Side-chain edits in an antibody Fv modelled against a PadR family regulator

The target was a PadR family transcriptional regulator from a Mycoplasmatota bacterium, possibly a single domain of the protein, with the sequence: MDTQFKKGVVEVCVLNELKKEDTYGYKLVKSLSLVLEIGESTIYTMLRKLTNDGNLEVYEREGTDGPRRKYYSLTGIGNKRLLILIDEWELFSTKVNNLIGGLENE

The starting binder was an antibody Fv, made up of heavy and light variable domains: VH: QVQLVQSGAEVRKPGASVTVSCKTSGYTFADHPMVWVRQAPGQGLEWMGVIFRTKTLTYFAQKFKGRVTLTRDTSTSTVFMELSSLRSDDTAIYYCARVRPTDDPELDPLTLDFWGQGTLVTVSS VL: DIVMTQSPLSLPVTPGEAASISCRSSQSLQQSDLPALLDWYLQKPGQSPQLLIYLASNRFTGVPHRFSGSGSGTEFTLKISRVEAEDVGVYYCMQSLELITFGQGTKVEIK

The site was largely helical, running from Gly76 to Leu91 of the target, with Asp53 and the loop residue Asn55 at one edge. In the starting design, CDR-H2 lay over Leu83, Ile86, Asp87 and Leu91, CDR-H3 reached Lys80, Arg81 and Ile84, and the light chain met Asp53, Gly76, Ile77 and Lys80. Binder residues are labelled heavy or light and numbered sequentially along each chain, and unlabelled residues belong to the target. Every structure and binding outcome was computed, and none was measured. Each candidate was made from, and compared with, the best design up to that point, called the parent sequence.

1. The candidate heavy F52M + light E98Y was predicted to be affinity-lowering. In CDR-H2, heavy Phe52 had rested against Leu83 and Asp87, and methionine kept these neighbours while adding Ile84. In CDR-L3, the tyrosine extended the contact of light Glu98 from Gly76 to Ile77. Elsewhere, light Gln31 gained a hydrogen bond to Asn55, and light Leu99 lost touch with Lys80. A flexible methionine may have filled the space less well than a rigid ring, but the contacts did not clearly explain the decline, and neither edit was kept.

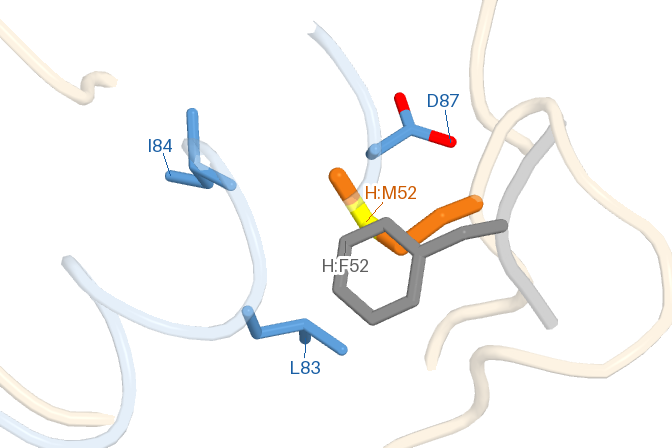
Heavy F52M beside target Leu83, Ile84 and Asp87, with the old side chain in gray, the new one in orange and target residues in blue. Dashes in these pictures mark polar contacts in a single prediction; a bond that most other predictions lack is treated as absent in the text.

2. When heavy R53I + light L97I was applied, predicted binding went down sharply. Heavy Arg53, in CDR-H2, had formed a salt bridge and a backbone hydrogen bond with Asp87 while lying against Leu91. Light Leu97, in CDR-L3, had touched Ile77 and bonded to Lys80 through its backbone. The candidate could not be placed reliably on the target, so its contacts were unknown. Isoleucine cannot pair with a carboxylate, which made the lost salt bridge a plausible cause, although the light-chain edit may have contributed. Both were discarded.

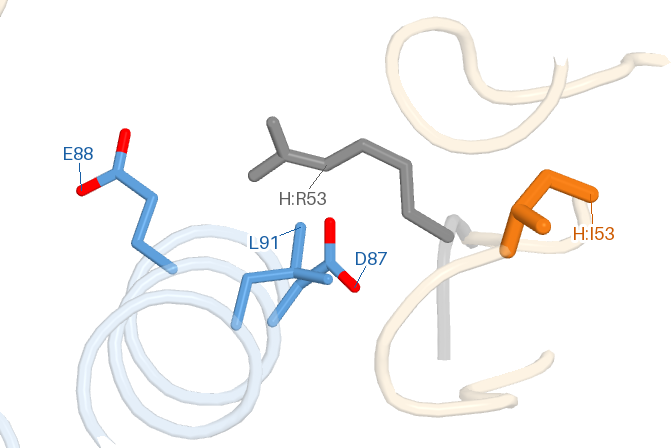
Heavy R53I, laid onto the earlier design's pose, with target Asp87, Glu88 and Leu91.

3. With heavy D108N + heavy L110F, the binder was expected to bind more tightly. Both positions lay in CDR-H3. Asparagine exchanged the salt bridge between heavy Asp108 and Arg81 for a hydrogen bond, retaining the backbone bond to Lys80 and the contact with Ile84. Heavy Leu110 had only grazed Lys80 and Ile84, whereas the larger phenylalanine settled against both. Light Gln31 also gained a hydrogen bond to Asn55. Fuller coverage of the isoleucine and the lysine's aliphatic stem was a reasonable explanation, though the edits were not tested separately. This candidate became the parent sequence.

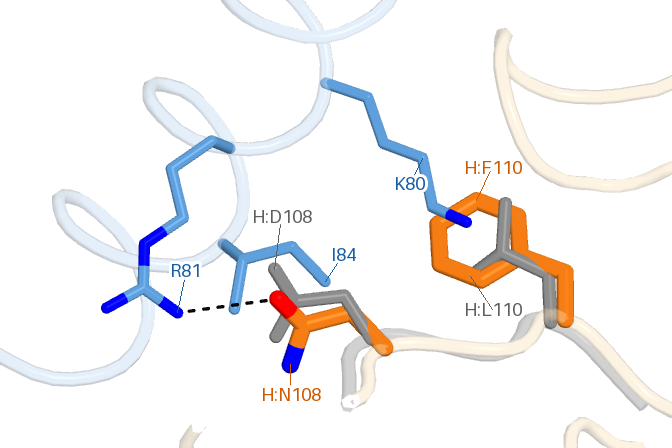
Heavy D108N + heavy L110F with target Lys80, Arg81 and Ile84.

4. In the heavy N108T + light S96T candidate, the modelled strength of the interaction was essentially preserved. The shorter threonine gave up the hydrogen bond from heavy Asn108 to Arg81 but still touched Ile84. Both edited positions, in CDR-H3 and CDR-L3, kept their backbone bonds to Lys80. Light Gln31 and light Ser32 lost their hydrogen bonds to Asn55 and Asp53, respectively. The lost polar contacts therefore seemed to carry little weight, and the parent sequence was retained.

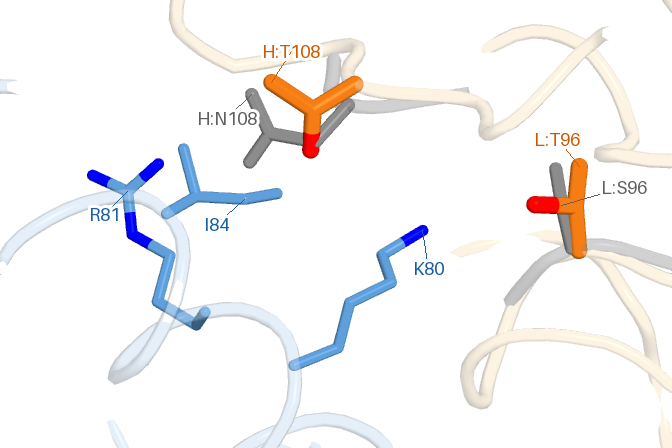
Heavy N108T + light S96T with target Lys80, Arg81 and Ile84.

5. Heavy R53M greatly weakened predicted binding. Methionine offered much of arginine's length and flexibility, but no charge for a salt bridge with Asp87, and no dependable binding arrangement emerged. Because this edit stood alone, it suggested that a long nonpolar chain beside Leu91 was insufficient and that the charged tip of heavy Arg53 mattered. It was not kept.

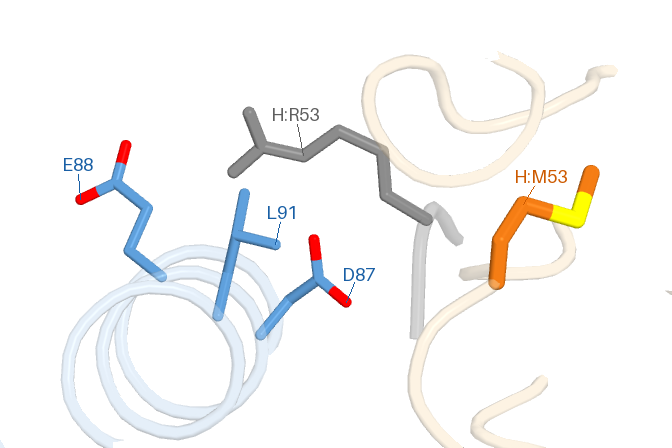
Heavy R53M with target Asp87, Glu88 and Leu91.

6. Between heavy R53Q and the parent sequence, the predicted advantage went to the parent. Glutamine retained the backbone bond to Asp87 and the contact with Leu91, but replaced the salt bridge with a neutral hydrogen bond and no longer packed against the aspartate. Light Gln31 also lost its bond to Asn55. The penalty was smaller than with methionine, consistent with a polar donor partly satisfying Asp87 where a positive charge served better. Heavy Arg53 stayed.

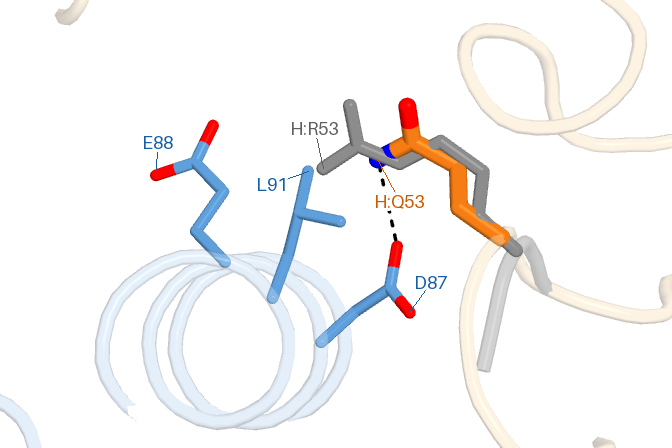
Heavy R53Q with target Asp87, Glu88 and Leu91.

7. The candidate heavy F52N was classed as strongly affinity-lowering in the prediction. A small amide replaced the ring that had covered Leu83 and Asp87, and the model no longer arrived at a trustworthy complex. The position probably needed hydrophobic bulk, a reading consistent with the milder decline of the earlier candidate that carried methionine there. The edit was dropped.

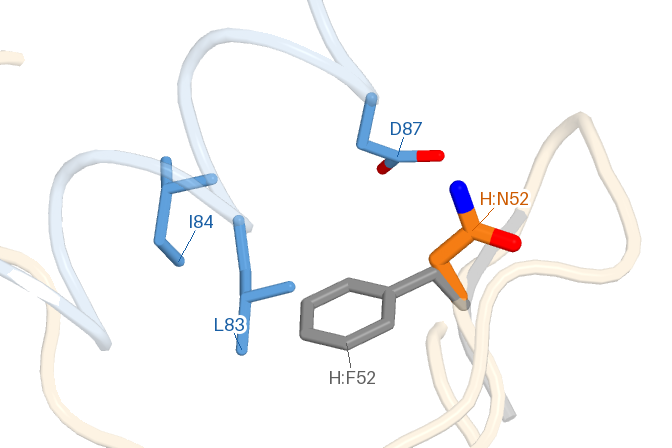
Heavy F52N, laid onto the earlier design's pose, with target Leu83, Ile84 and Asp87.

8. When light S96Q + light E98Q was applied, predicted binding stayed roughly flat. Light Gln96 made the same backbone bond to Lys80 as the serine had, and light Gln98 lay against Gly76 and Ile77 just as the glutamate had in the parent. The bond from light Gln31 to Asn55 disappeared. Neither CDR-L3 contact relied on a particular polar group, which may explain the tolerance. The parent sequence was unchanged.

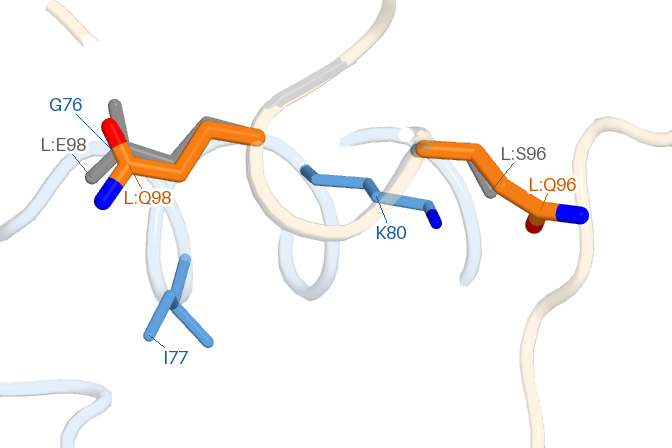
Light S96Q + light E98Q with target Gly76, Ile77 and Lys80.

9. With light S32G + light L99D, the binder was expected to bind about as tightly as before. Glycine removed the CDR-L1 hydrogen bond from light Ser32 to Asp53. In CDR-L3, aspartate lost the contact that light Leu99 had made with Lys80 and formed no lasting salt bridge in its place. The hydrogen bonds from heavy Tyr59 to Asn79 and from light Gln31 to Asn55 also vanished, as did the contact of light Glu98 with Gly76. The contacts did not explain why these losses cost so little. Neither edit was adopted.

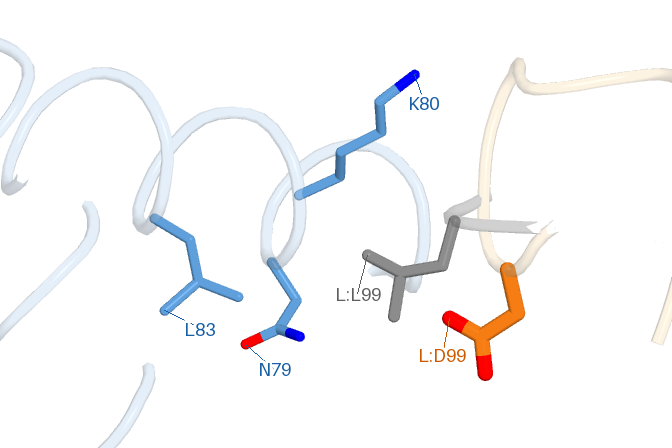
Light L99D with target Asn79, Lys80 and Leu83.

10. In the heavy P33F candidate, the modelled interaction with the target was strengthened. Heavy Pro33, in CDR-H1, had made no persistent contact, while the phenylalanine reached just far enough to brush Ile84 and Asp87. So light a touch hardly accounted for the gain. The ring may have filled space at the interface, or removing proline may have relaxed the loop. The edit was carried into the parent sequence.

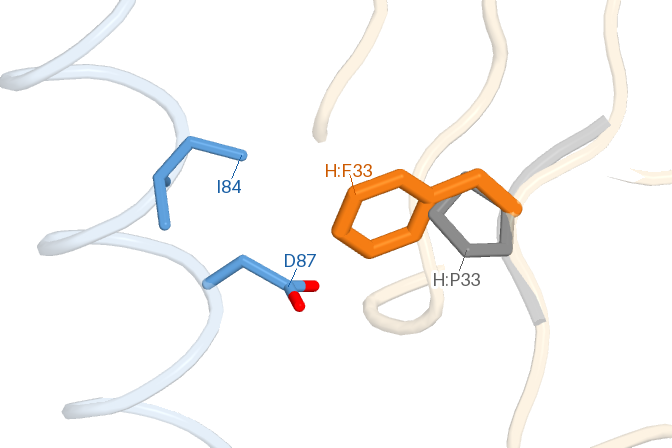
Heavy P33F with target Ile84 and Asp87.

11. Light S96D + light L99F improved predicted binding. Light Asp96 kept the serine's backbone bond to Lys80 and placed a negative charge near that lysine, although no salt bridge was seen. Light Leu99 had touched only Lys80, whereas the phenylalanine spread across Asn79, Lys80 and Leu83. Heavy Tyr59 lost its hydrogen bond to Asn79, and light Glu98 its contact with Ile77. Broader packing and favourable charge could each have helped, and the pair was carried forward together.

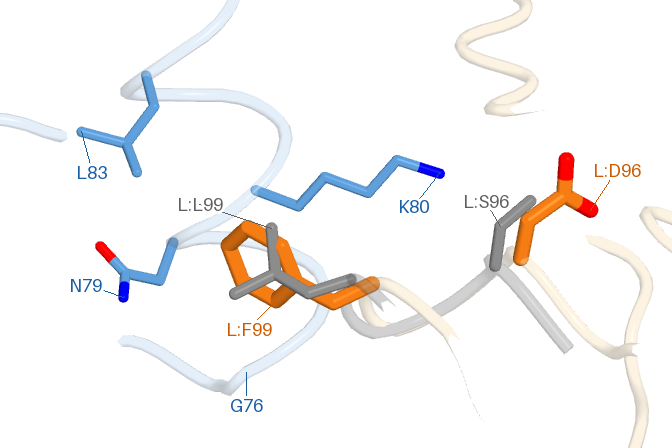
Light S96D + light L99F with target Gly76, Asn79, Lys80 and Leu83.

12. For heavy R53F + light L37P against the parent sequence, the prediction favoured the parent by a wide margin. Heavy Phe53 preserved the backbone bond to Asp87 and the packing against Asp87 and Leu91, but not the salt bridge. In CDR-L1, proline removed the faint contact of light Leu37 with Lys80. That lysine gained a salt bridge from light Asp96 and a backbone bond from light Glu98, while light Phe99 drew away from Asn79. The result matched the other nonpolar replacements of heavy Arg53, although the proline may also have disturbed its loop. Both edits were set aside.

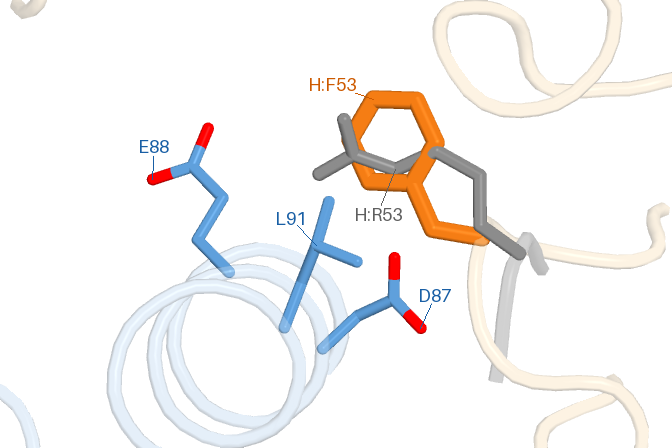
Heavy R53F with target Asp87, Glu88 and Leu91.

13. The candidate light Q31R was predicted to be broadly affinity-preserving. In CDR-L1, light Gln31 had donated a hydrogen bond to the backbone of Asp53. Arginine merely rested against that residue, forming no salt bridge despite the opposite charges. This edge of the site seemed to accept either arrangement, and the glutamine was retained.

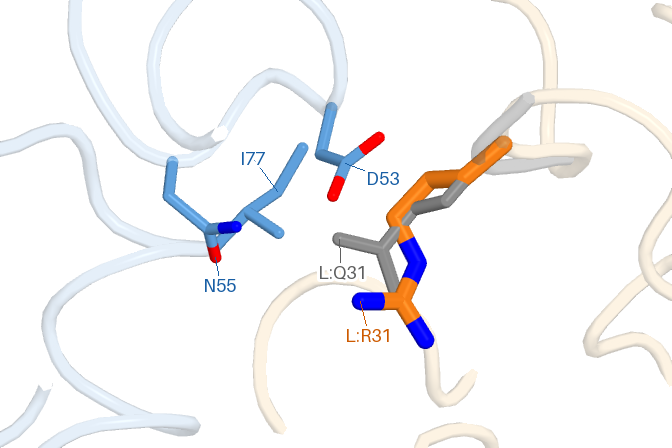
Light Q31R with target Asp53, Asn55 and Ile77.

14. When heavy N108D + light F99P was applied, predicted binding went down. Heavy Asp108 restored the original salt bridge with Arg81 in place of a hydrogen bond, keeping its contacts with Lys80 and Ile84. Light Pro99 gave up the phenylalanine's packing on Asn79, Lys80 and Leu83, while heavy Tyr59 came to lie against Lys80. Loss of the ring or distortion of CDR-L3 was a plausible cause, but a cost from the aspartate could not be excluded. Neither edit was kept.

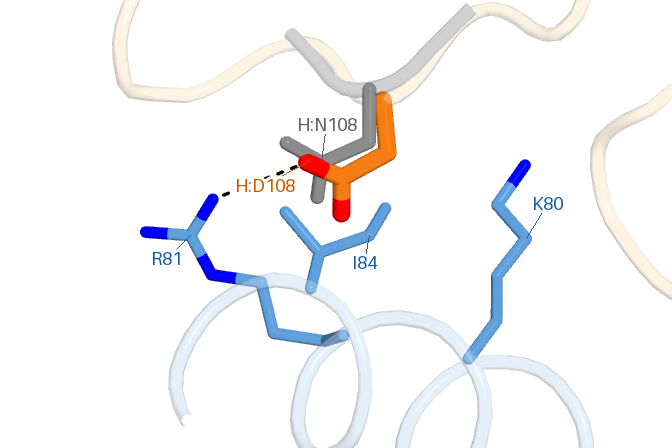
Heavy N108D with target Lys80, Arg81 and Ile84.

The best design overall was candidate 11, which carried heavy P33F + heavy D108N + heavy L110F + light S96D + light L99F. It was predicted to bind far better than the starting design, with moderate confidence in the modelled interface. Its sequence was: VH: QVQLVQSGAEVRKPGASVTVSCKTSGYTFADHFMVWVRQAPGQGLEWMGVIFRTKTLTYFAQKFKGRVTLTRDTSTSTVFMELSSLRSDDTAIYYCARVRPTDDPELNPFTLDFWGQGTLVTVSS VL: DIVMTQSPLSLPVTPGEAASISCRSSQSLQQSDLPALLDWYLQKPGQSPQLLIYLASNRFTGVPHRFSGSGSGTEFTLKISRVEAEDVGVYYCMQDLEFITFGQGTKVEIK

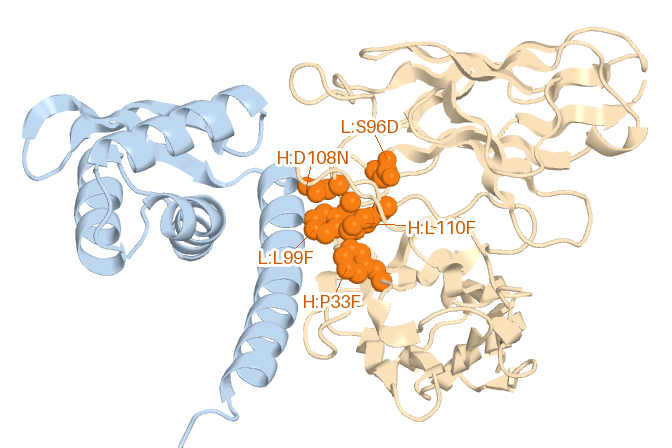
The whole final complex, with the target in pale blue, the binder in pale orange and the side chains that differ from the start as orange spheres.

Taken together, the predictions favoured a binder that met Asp87 with arginine at heavy position 53 and covered Leu83 and Ile84 with phenylalanine at heavy position 52. Heavy Thr54 and heavy Leu57 also contacted this region, but were never varied. Further aromatic side chains around Lys80, Leu83, Ile84 and Asp87 accompanied every predicted gain, at heavy positions 33 and 110 and light position 99, although only the first was tested alone. Lys80 was also held by backbone bonds from heavy position 108 and light position 96, which persisted through every side chain tried there. The best design had asparagine and aspartate at these positions, and a salt bridge to Arg81 appeared unnecessary. The CDR-L1 contacts near Asp53 and Asn55 were comparatively forgiving. The predictions argued most strongly against a nonpolar residue at heavy position 53 or a small polar one at heavy position 52, and more mildly against glutamine at heavy position 53. Proline at light positions 37 and 99 was also suspect, though each was tried only alongside another edit.